# Substitutions in a nanobody against a Sphingomonas DUF7668 protein

The target is a DUF7668 domain-containing protein from Sphingomonas.

Target sequence: MTPDAIEKVVFRLLEALADGEYATAIRKCSNSRLTADDLDRTISIYGRTIIKPPLHLFEHLDCVAIQGRADPAWSVRAPLWTLEEGRSDLTLELTVTEVNRSLFTEIDDLKVM

Starting nanobody, numbered sequentially along the chain: QVQLVESGGGLVQSGDSLRLSCTASGRISDLFKVGWYRQAPGKRRELVADIWRDGSIDYADSVKGRFTISRDNTKDTVYLQMNSLKPEDTAVYYCNAVTLPRLRQYWGKGTQVTVSS

Modelled complex:
Amino acid sequence: MTPDAIEKVVFRLLEALADGEYATAIRKCSNSRLTADDLDRTISIYGRTIIKPPLHLFEHLDCVAIQGRADPAWSVRAPLWTLEEGRSDLTLELTVTEVNRSLFTEIDDLKVM
Amino acid sequence: QVQLVESGGGLVQSGDSLRLSCTASGRISDLFKVGWYRQAPGKRRELVADIWRDGSIDYADSVKGRFTISRDNTKDTVYLQMNSLKPEDTAVYYCNAVTLPRLRQYWGKGTQVTVSS
Repeated sequence: MTPDAIEKVVFRLLEALADGEYATAIRKCSNSRLTADDLDRTISIYGRTIIKPPLHLFEHLDCVAIQGRADPAWSVRAPLWTLEEGRSDLTLELTVTEVNRSLFTEIDDLKVM
Repeated sequence: QVQLVESGGGLVQSGDSLRLSCTASGRISDLFKVGWYRQAPGKRRELVADIWRDGSIDYADSVKGRFTISRDNTKDTVYLQMNSLKPEDTAVYYCNAVTLPRLRQYWGKGTQVTVSS
């Protein structure tokens, strides 16, 4: 497991979401099951003020290793952060795969956990 | 999919009260939030009040102190008690529900509230 590398990738994604830069968030990923419009709509309906995550983000992530993969992979659940709530129930779900020490990410879902 | 049916609208005088009801086709306690929006002619739809799953309640500034939102989970019904009505409250009032986990929105057909001077 590469905790610092996973944390860095997730932090940059959550930062883009907090800045309203949904197309940028998609472009930072190798793949995405959601569009920029899906992200925008979901965050808008949620109705809170999304803020940047804390610097020690990894302790708030739920990372589970995915078995049976050719390359190491993790299912990662990352809560968003809001001005009103702090840590939010609104959660970004990712698949992170490590290939030759590089991390490849896929956005799987954005939903309330 | 959630179906929402509003009732209780009508024509009233300034200063009067009305109570709107919105009955959901499913369990209202399972929704992320449920509430009321309104739209006056030529204006965009605006939030009036909603109740979130965690019990939090939001009100538009223009209705605070005059309107009260509540729910009865046994009847899957949300109420909007509207007191001290003003002509500017005239609008079609829509019930809105947001479902879990993907925060999809559902709308009722609306009920007209008209407040005369």

All structures and binding effects described here are computed predictions, not measurements.

## Phenylalanine 32 to tyrosine

Changing phenylalanine 32 to tyrosine in the nanobody's CDR1 loop gives a mutant that ranks far higher than the start and becomes the running best. The starting design has no reliable placement on the target. Tyr32 rests against target Tyr46 and hydrogen bonds to its backbone, so the added hydroxyl probably helps fix an orientation.

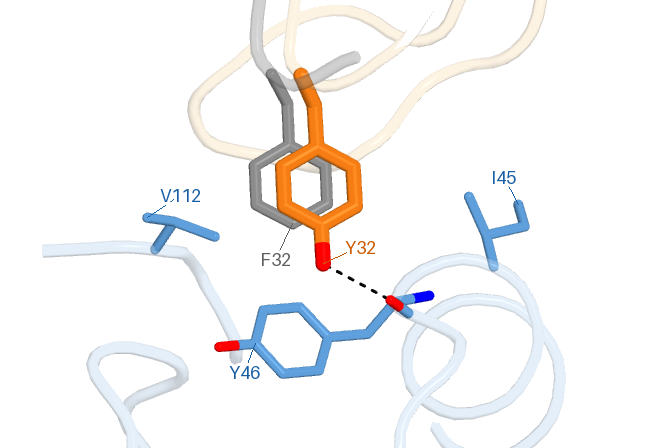
Phenylalanine 32 to tyrosine near target Ile45, Tyr46 and Val112, with the old side chain gray, the new one orange and target residues blue. Here and below, any dashes link polar atoms that lie close in one sampled model; a bond that most other predictions lack is treated as absent in the text.

## Tyrosine 32 to isoleucine

With tyrosine 32 changed to isoleucine, the nanobody is expected to be a much weaker binder, and Tyr32 stays. The mutant cannot be placed with confidence. Isoleucine is hydrophobic, but has neither the flat ring that lay against target Tyr46 nor a group to bond with its backbone.

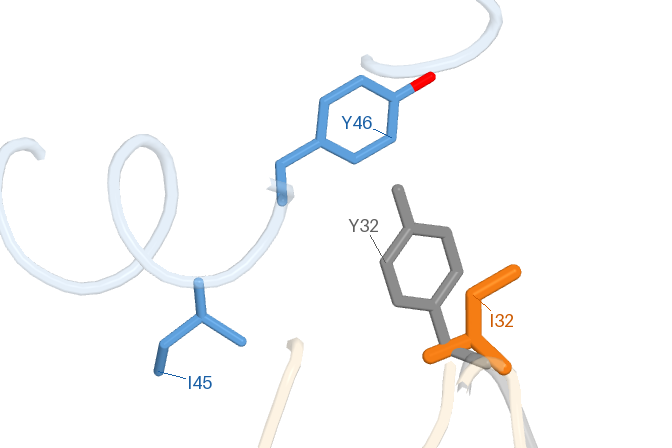
Tyrosine 32 to isoleucine, overlaid on the earlier pose, with target Ile45 and Tyr46.

## Tyrosine 32 to asparagine and aspartate 54 to glutamate

This mutant combines tyrosine 32 to asparagine with aspartate 54 to glutamate in CDR2. It ranks far worse, and both substitutions are dropped. No dependable complex emerges. Tyr32 was engaged with target Tyr46, whereas Asp54 only grazed target Arg48, making the lost ring the likelier cause, although the effects are not separated.

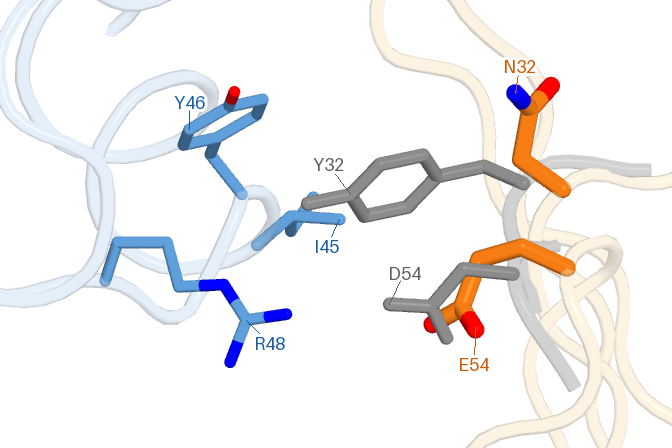
Tyrosine 32 to asparagine and aspartate 54 to glutamate, overlaid on the earlier pose, with target Ile45, Tyr46 and Arg48.

## Arginine 53 to aspartate

The predicted effect of arginine 53 to aspartate, in CDR2, is strongly negative, so Arg53 is retained. It forms a salt bridge with Asp89 in a target loop. Reversing the charge would set one carboxylate near another, which may explain why the mutant has no settled position.

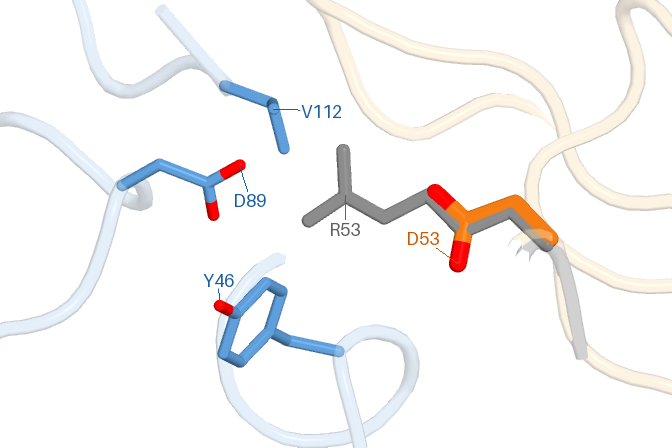
Arginine 53 to aspartate, overlaid on the earlier pose, with target Tyr46, Asp89 and Val112.

## Leucine 103 to phenylalanine

Changing leucine 103 to phenylalanine in CDR3 puts the mutant far behind in the prediction, and the running best stands. Leu103 nestles between the target's helical Thr42, Ile45 and Tyr46 and its strand residue Val112. The mutant's placement is uncertain, suggesting that a larger, rigid ring fits this space poorly.

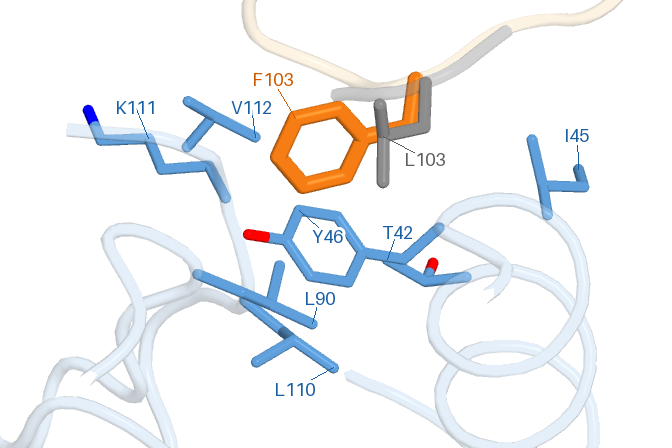
Leucine 103 to phenylalanine, overlaid on the earlier pose, with target residues including Thr42, Ile45, Tyr46 and Val112.

## Proline 101 to tryptophan

The CDR3 mutant proline 101 to tryptophan ranks much lower and is discarded. Pro101 lies against target Lys111, and its main chain hydrogen bonds to that of target Val112. With tryptophan, no clear binding mode remains. Proline may hold the loop in shape for this pairing, or the indole may simply be too bulky.

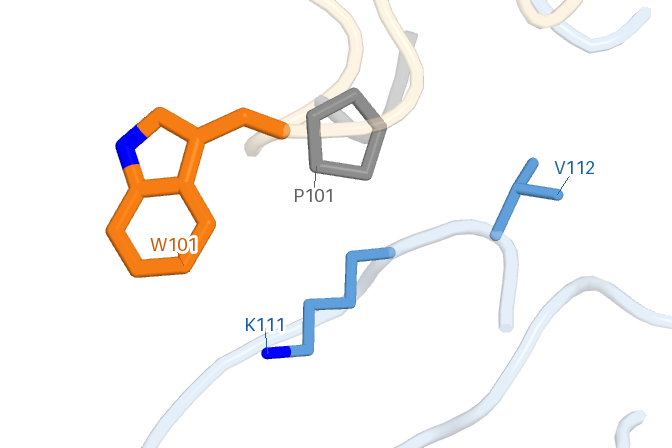
Proline 101 to tryptophan, with target Lys111 and Val112.

## Tryptophan 52 to arginine and serine 56 to valine

With tryptophan 52 to arginine and serine 56 to valine, both in CDR2, the mutant comes out ahead in the prediction and becomes the running best. Trp52 lay across target Tyr46, Gly47 and Arg48. Arg52 instead hydrogen bonds to the Tyr46 backbone and forms a salt bridge with target Glu85, though it sits near the like-charged Arg48. Position 56 has no persistent target contact before or after.

Elsewhere, nanobody Lys33 gains a hydrogen bond to the backbone of target Ile45, and nanobody Asp54 approaches the similarly negative Glu85. The new polar bonds plausibly outweigh the repulsions, but neither substitution can be credited alone.

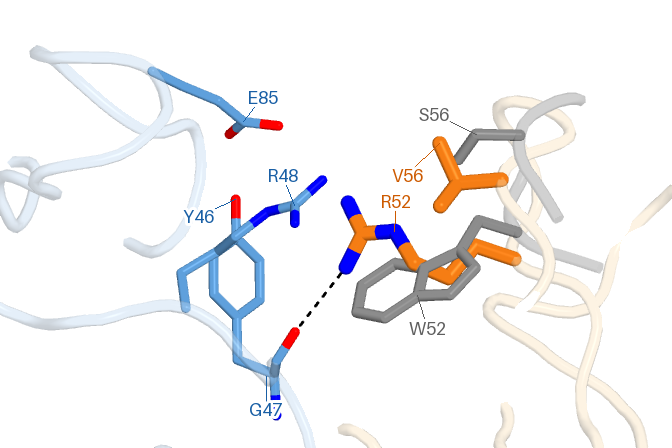
Tryptophan 52 to arginine and serine 56 to valine, with target Tyr46, Gly47, Arg48 and Glu85.

## Lysine 33 to arginine

The predicted effect of lysine 33 to arginine, in CDR1, is negative, and Lys33 is kept. Arginine preserves the hydrogen bond to the backbone of target Ile45, but nanobody Tyr32 and Arg52 lose theirs to the backbone of target Tyr46. The broader guanidinium group may disturb its neighbors despite carrying the same charge.

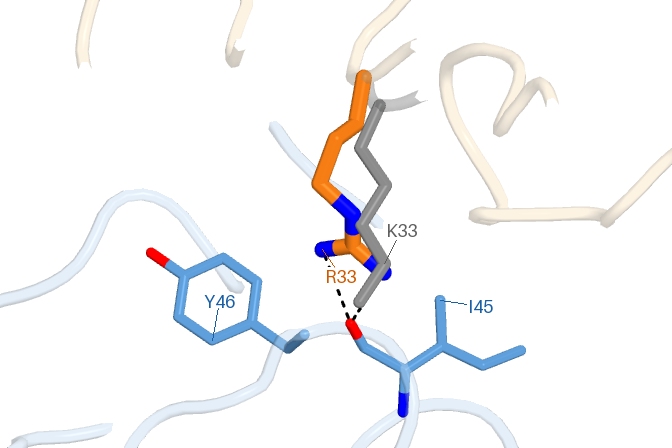
Lysine 33 to arginine, with target Ile45 and Tyr46.

## Tyrosine 32 to phenylalanine

Reverting tyrosine 32 to phenylalanine yields a mutant that ranks better and takes over as the running best. The ring gives up its hydrogen bond to the Tyr46 backbone but still leans on that target residue and now also meets target Val112.

The same phenylalanine gave no reliable complex in the starting design, so its value depends on the accompanying Arg52 and Val56. One reading is that Arg52 now supplies the bond to the Tyr46 backbone, making the hydroxyl dispensable.

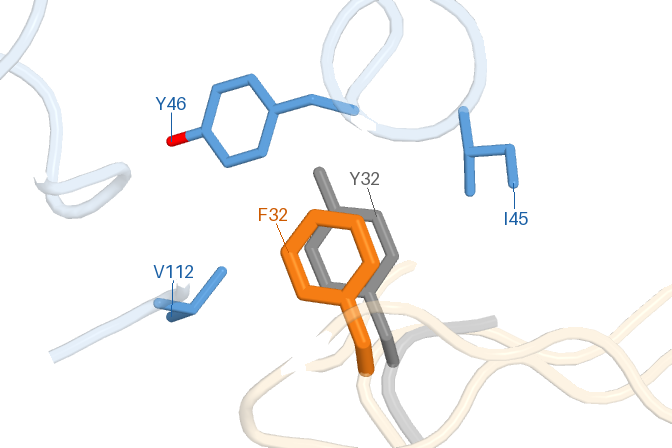
Tyrosine 32 to phenylalanine, with target Ile45, Tyr46 and Val112.

## Phenylalanine 32 to alanine and arginine 52 to glycine

A mutant carrying phenylalanine 32 to alanine and arginine 52 to glycine is expected to be a far weaker binder and is not carried forward. It loses the ring that covered target Tyr46 and Val112, along with the arginine that bonded to the Tyr46 backbone and lay against target Arg48. Either loss could account for its poorly defined placement.

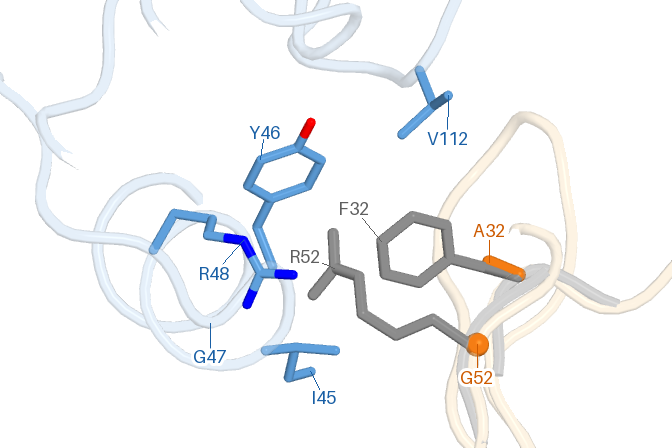
Phenylalanine 32 to alanine and arginine 52 to glycine, overlaid on the earlier pose, with target Ile45, Tyr46, Gly47, Arg48 and Val112.

## Leucine 103 to alanine

Changing leucine 103 to alanine makes the mutant rank far lower, so leucine remains. A methyl group is unlikely to fill the space Leu103 occupies between target Thr42, Tyr46 and Val112, and the complex becomes uncertain. Together with the phenylalanine result, this suggests a site selective for size and shape.

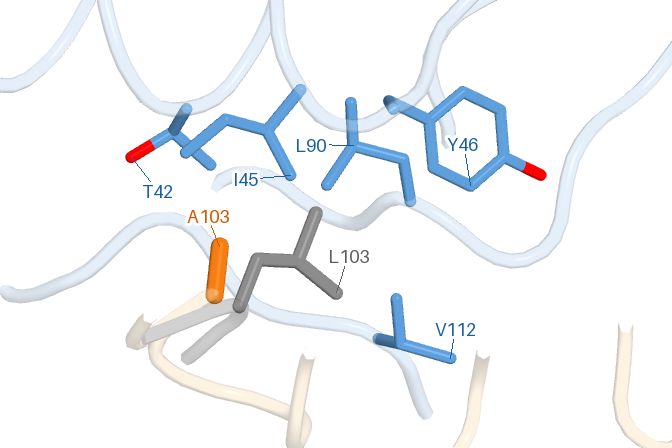
Leucine 103 to alanine, overlaid on the earlier pose, with target residues including Thr42, Tyr46 and Val112.

## Valine 98 to tyrosine

The CDR3 substitution valine 98 to tyrosine comes out far behind in the prediction and is set aside. Val98 makes a nonpolar contact with target Ile45, while the mutant finds no convincing position. A long aromatic side chain probably crowds the approach to the target helix.

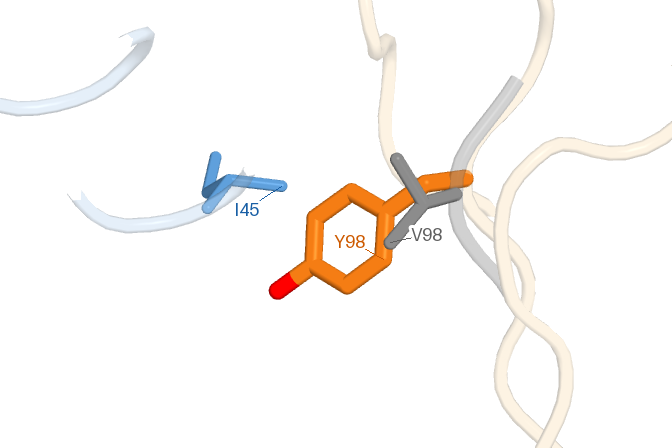
Valine 98 to tyrosine, with target Ile45.

## Phenylalanine 32 to serine

For phenylalanine 32 to serine, the predicted effect is large and negative, leaving the running best unchanged. Small, polar serine is ill suited to replace the ring's contact with target Tyr46 and Val112, and no reliable arrangement is found. Here, unlike in the alanine mutant, Arg52 is intact, so losing the ring is enough by itself.

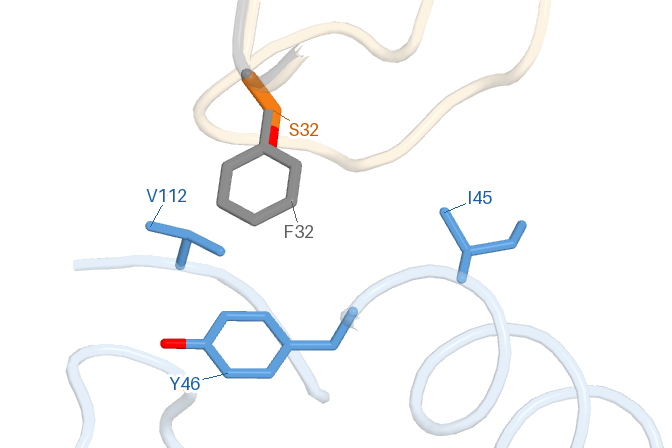
Phenylalanine 32 to serine, overlaid on the earlier pose, with target Ile45, Tyr46 and Val112.

## Valine 34 to isoleucine

With valine 34 changed to isoleucine in CDR1, the nanobody is expected to be a stronger binder, and this mutant becomes the running best. Neither side chain touches the target consistently, so the contacts do not explain the gain. Better packing within the nanobody is one possibility.

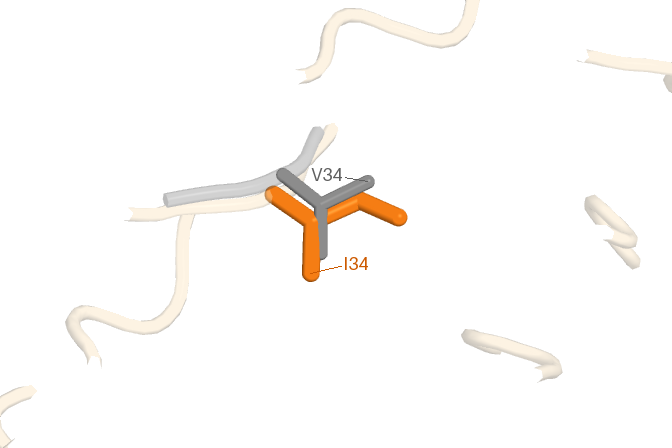
Valine 34 to isoleucine, with no target residue near enough to be drawn.

## Leucine 100 to proline

The mutant with leucine 100 to proline in CDR3 ranks higher and replaces the running best. Leu100 rested on target Val112, which Pro100 merely brushes, but the backbone of nanobody Leu103 gains a hydrogen bond to target Arg41. A proline next to Pro101 may stiffen the loop in a shape that favors this bond.

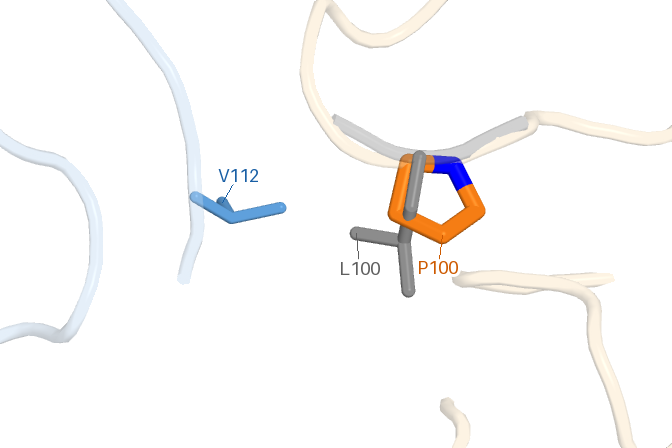
Leucine 100 to proline, with target Val112.

## Aspartate 58 to phenylalanine

Changing aspartate 58 to phenylalanine in CDR2 gives a mutant that ranks worse, and Asp58 is retained. The aspartate forms a salt bridge with target Arg48, whereas phenylalanine makes no lasting contact with the target. The lost charge pair is the likely cost.

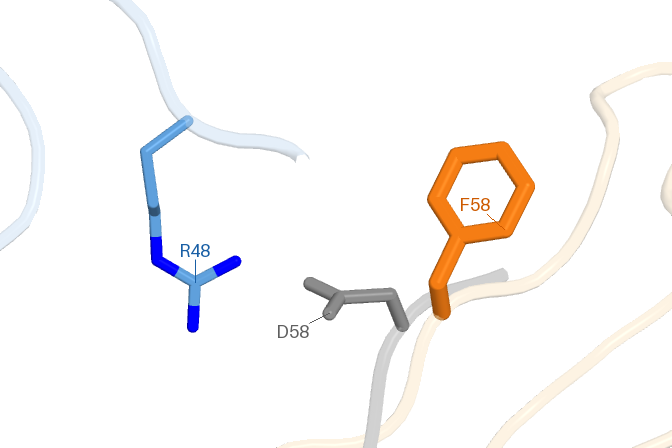
Aspartate 58 to phenylalanine, with target Arg48.

## The resulting design

The best design overall is the leucine 100 to proline mutant, which ranks far above the start and has a confidently predicted interface. It carries Ile34, Arg52, Val56 and Pro100, with position 32 back at phenylalanine.

Final sequence: QVQLVESGGGLVQSGDSLRLSCTASGRISDLFKIGWYRQAPGKRRELVADIRRDGVIDYADSVKGRFTISRDNTKDTVYLQMNSLKPEDTAVYYCNAVTPPRLRQYWGKGTQVTVSS

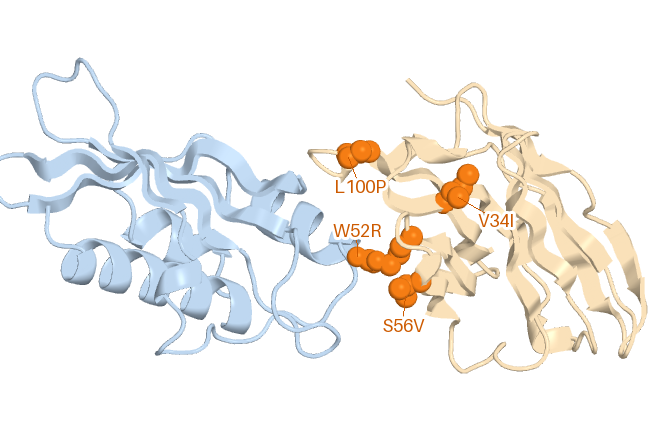
The final complex, with the target pale blue, the nanobody pale orange and side chains that differ from the start as orange spheres.

## What the predictions favor against this target

The predictions favor close nonpolar packing around target Thr42, Ile45, Tyr46 and Val112. On the nanobody, this means an aromatic ring at position 32, leucine at 103 and compact valine at 98, with Gln105 also resting on Ile45. Phenylalanine is preferred at 32 when Arg52 and Val56 are present, and tyrosine when they are not.

Hydrogen bonds to the target's backbone surround this core: nanobody Lys33 reaches Ile45, Arg52 reaches Tyr46, and the Pro101 main chain pairs with Val112. Proline at 100 and isoleucine at 34 are favored, apparently indirectly. Complementary charges complete the site, with nanobody Arg53 facing target Asp89, Asp58 facing target Arg48, and the untested Arg102 facing target Asp109. Like charges remain close at nanobody positions 52, 54 and 102, so some repulsion appears tolerable.

The predictions disfavor nonaromatic residues at 32, large rings at 98, 101 or 103, alanine at 103, arginine at 33, and breaking the charge pairs at 53 or 58.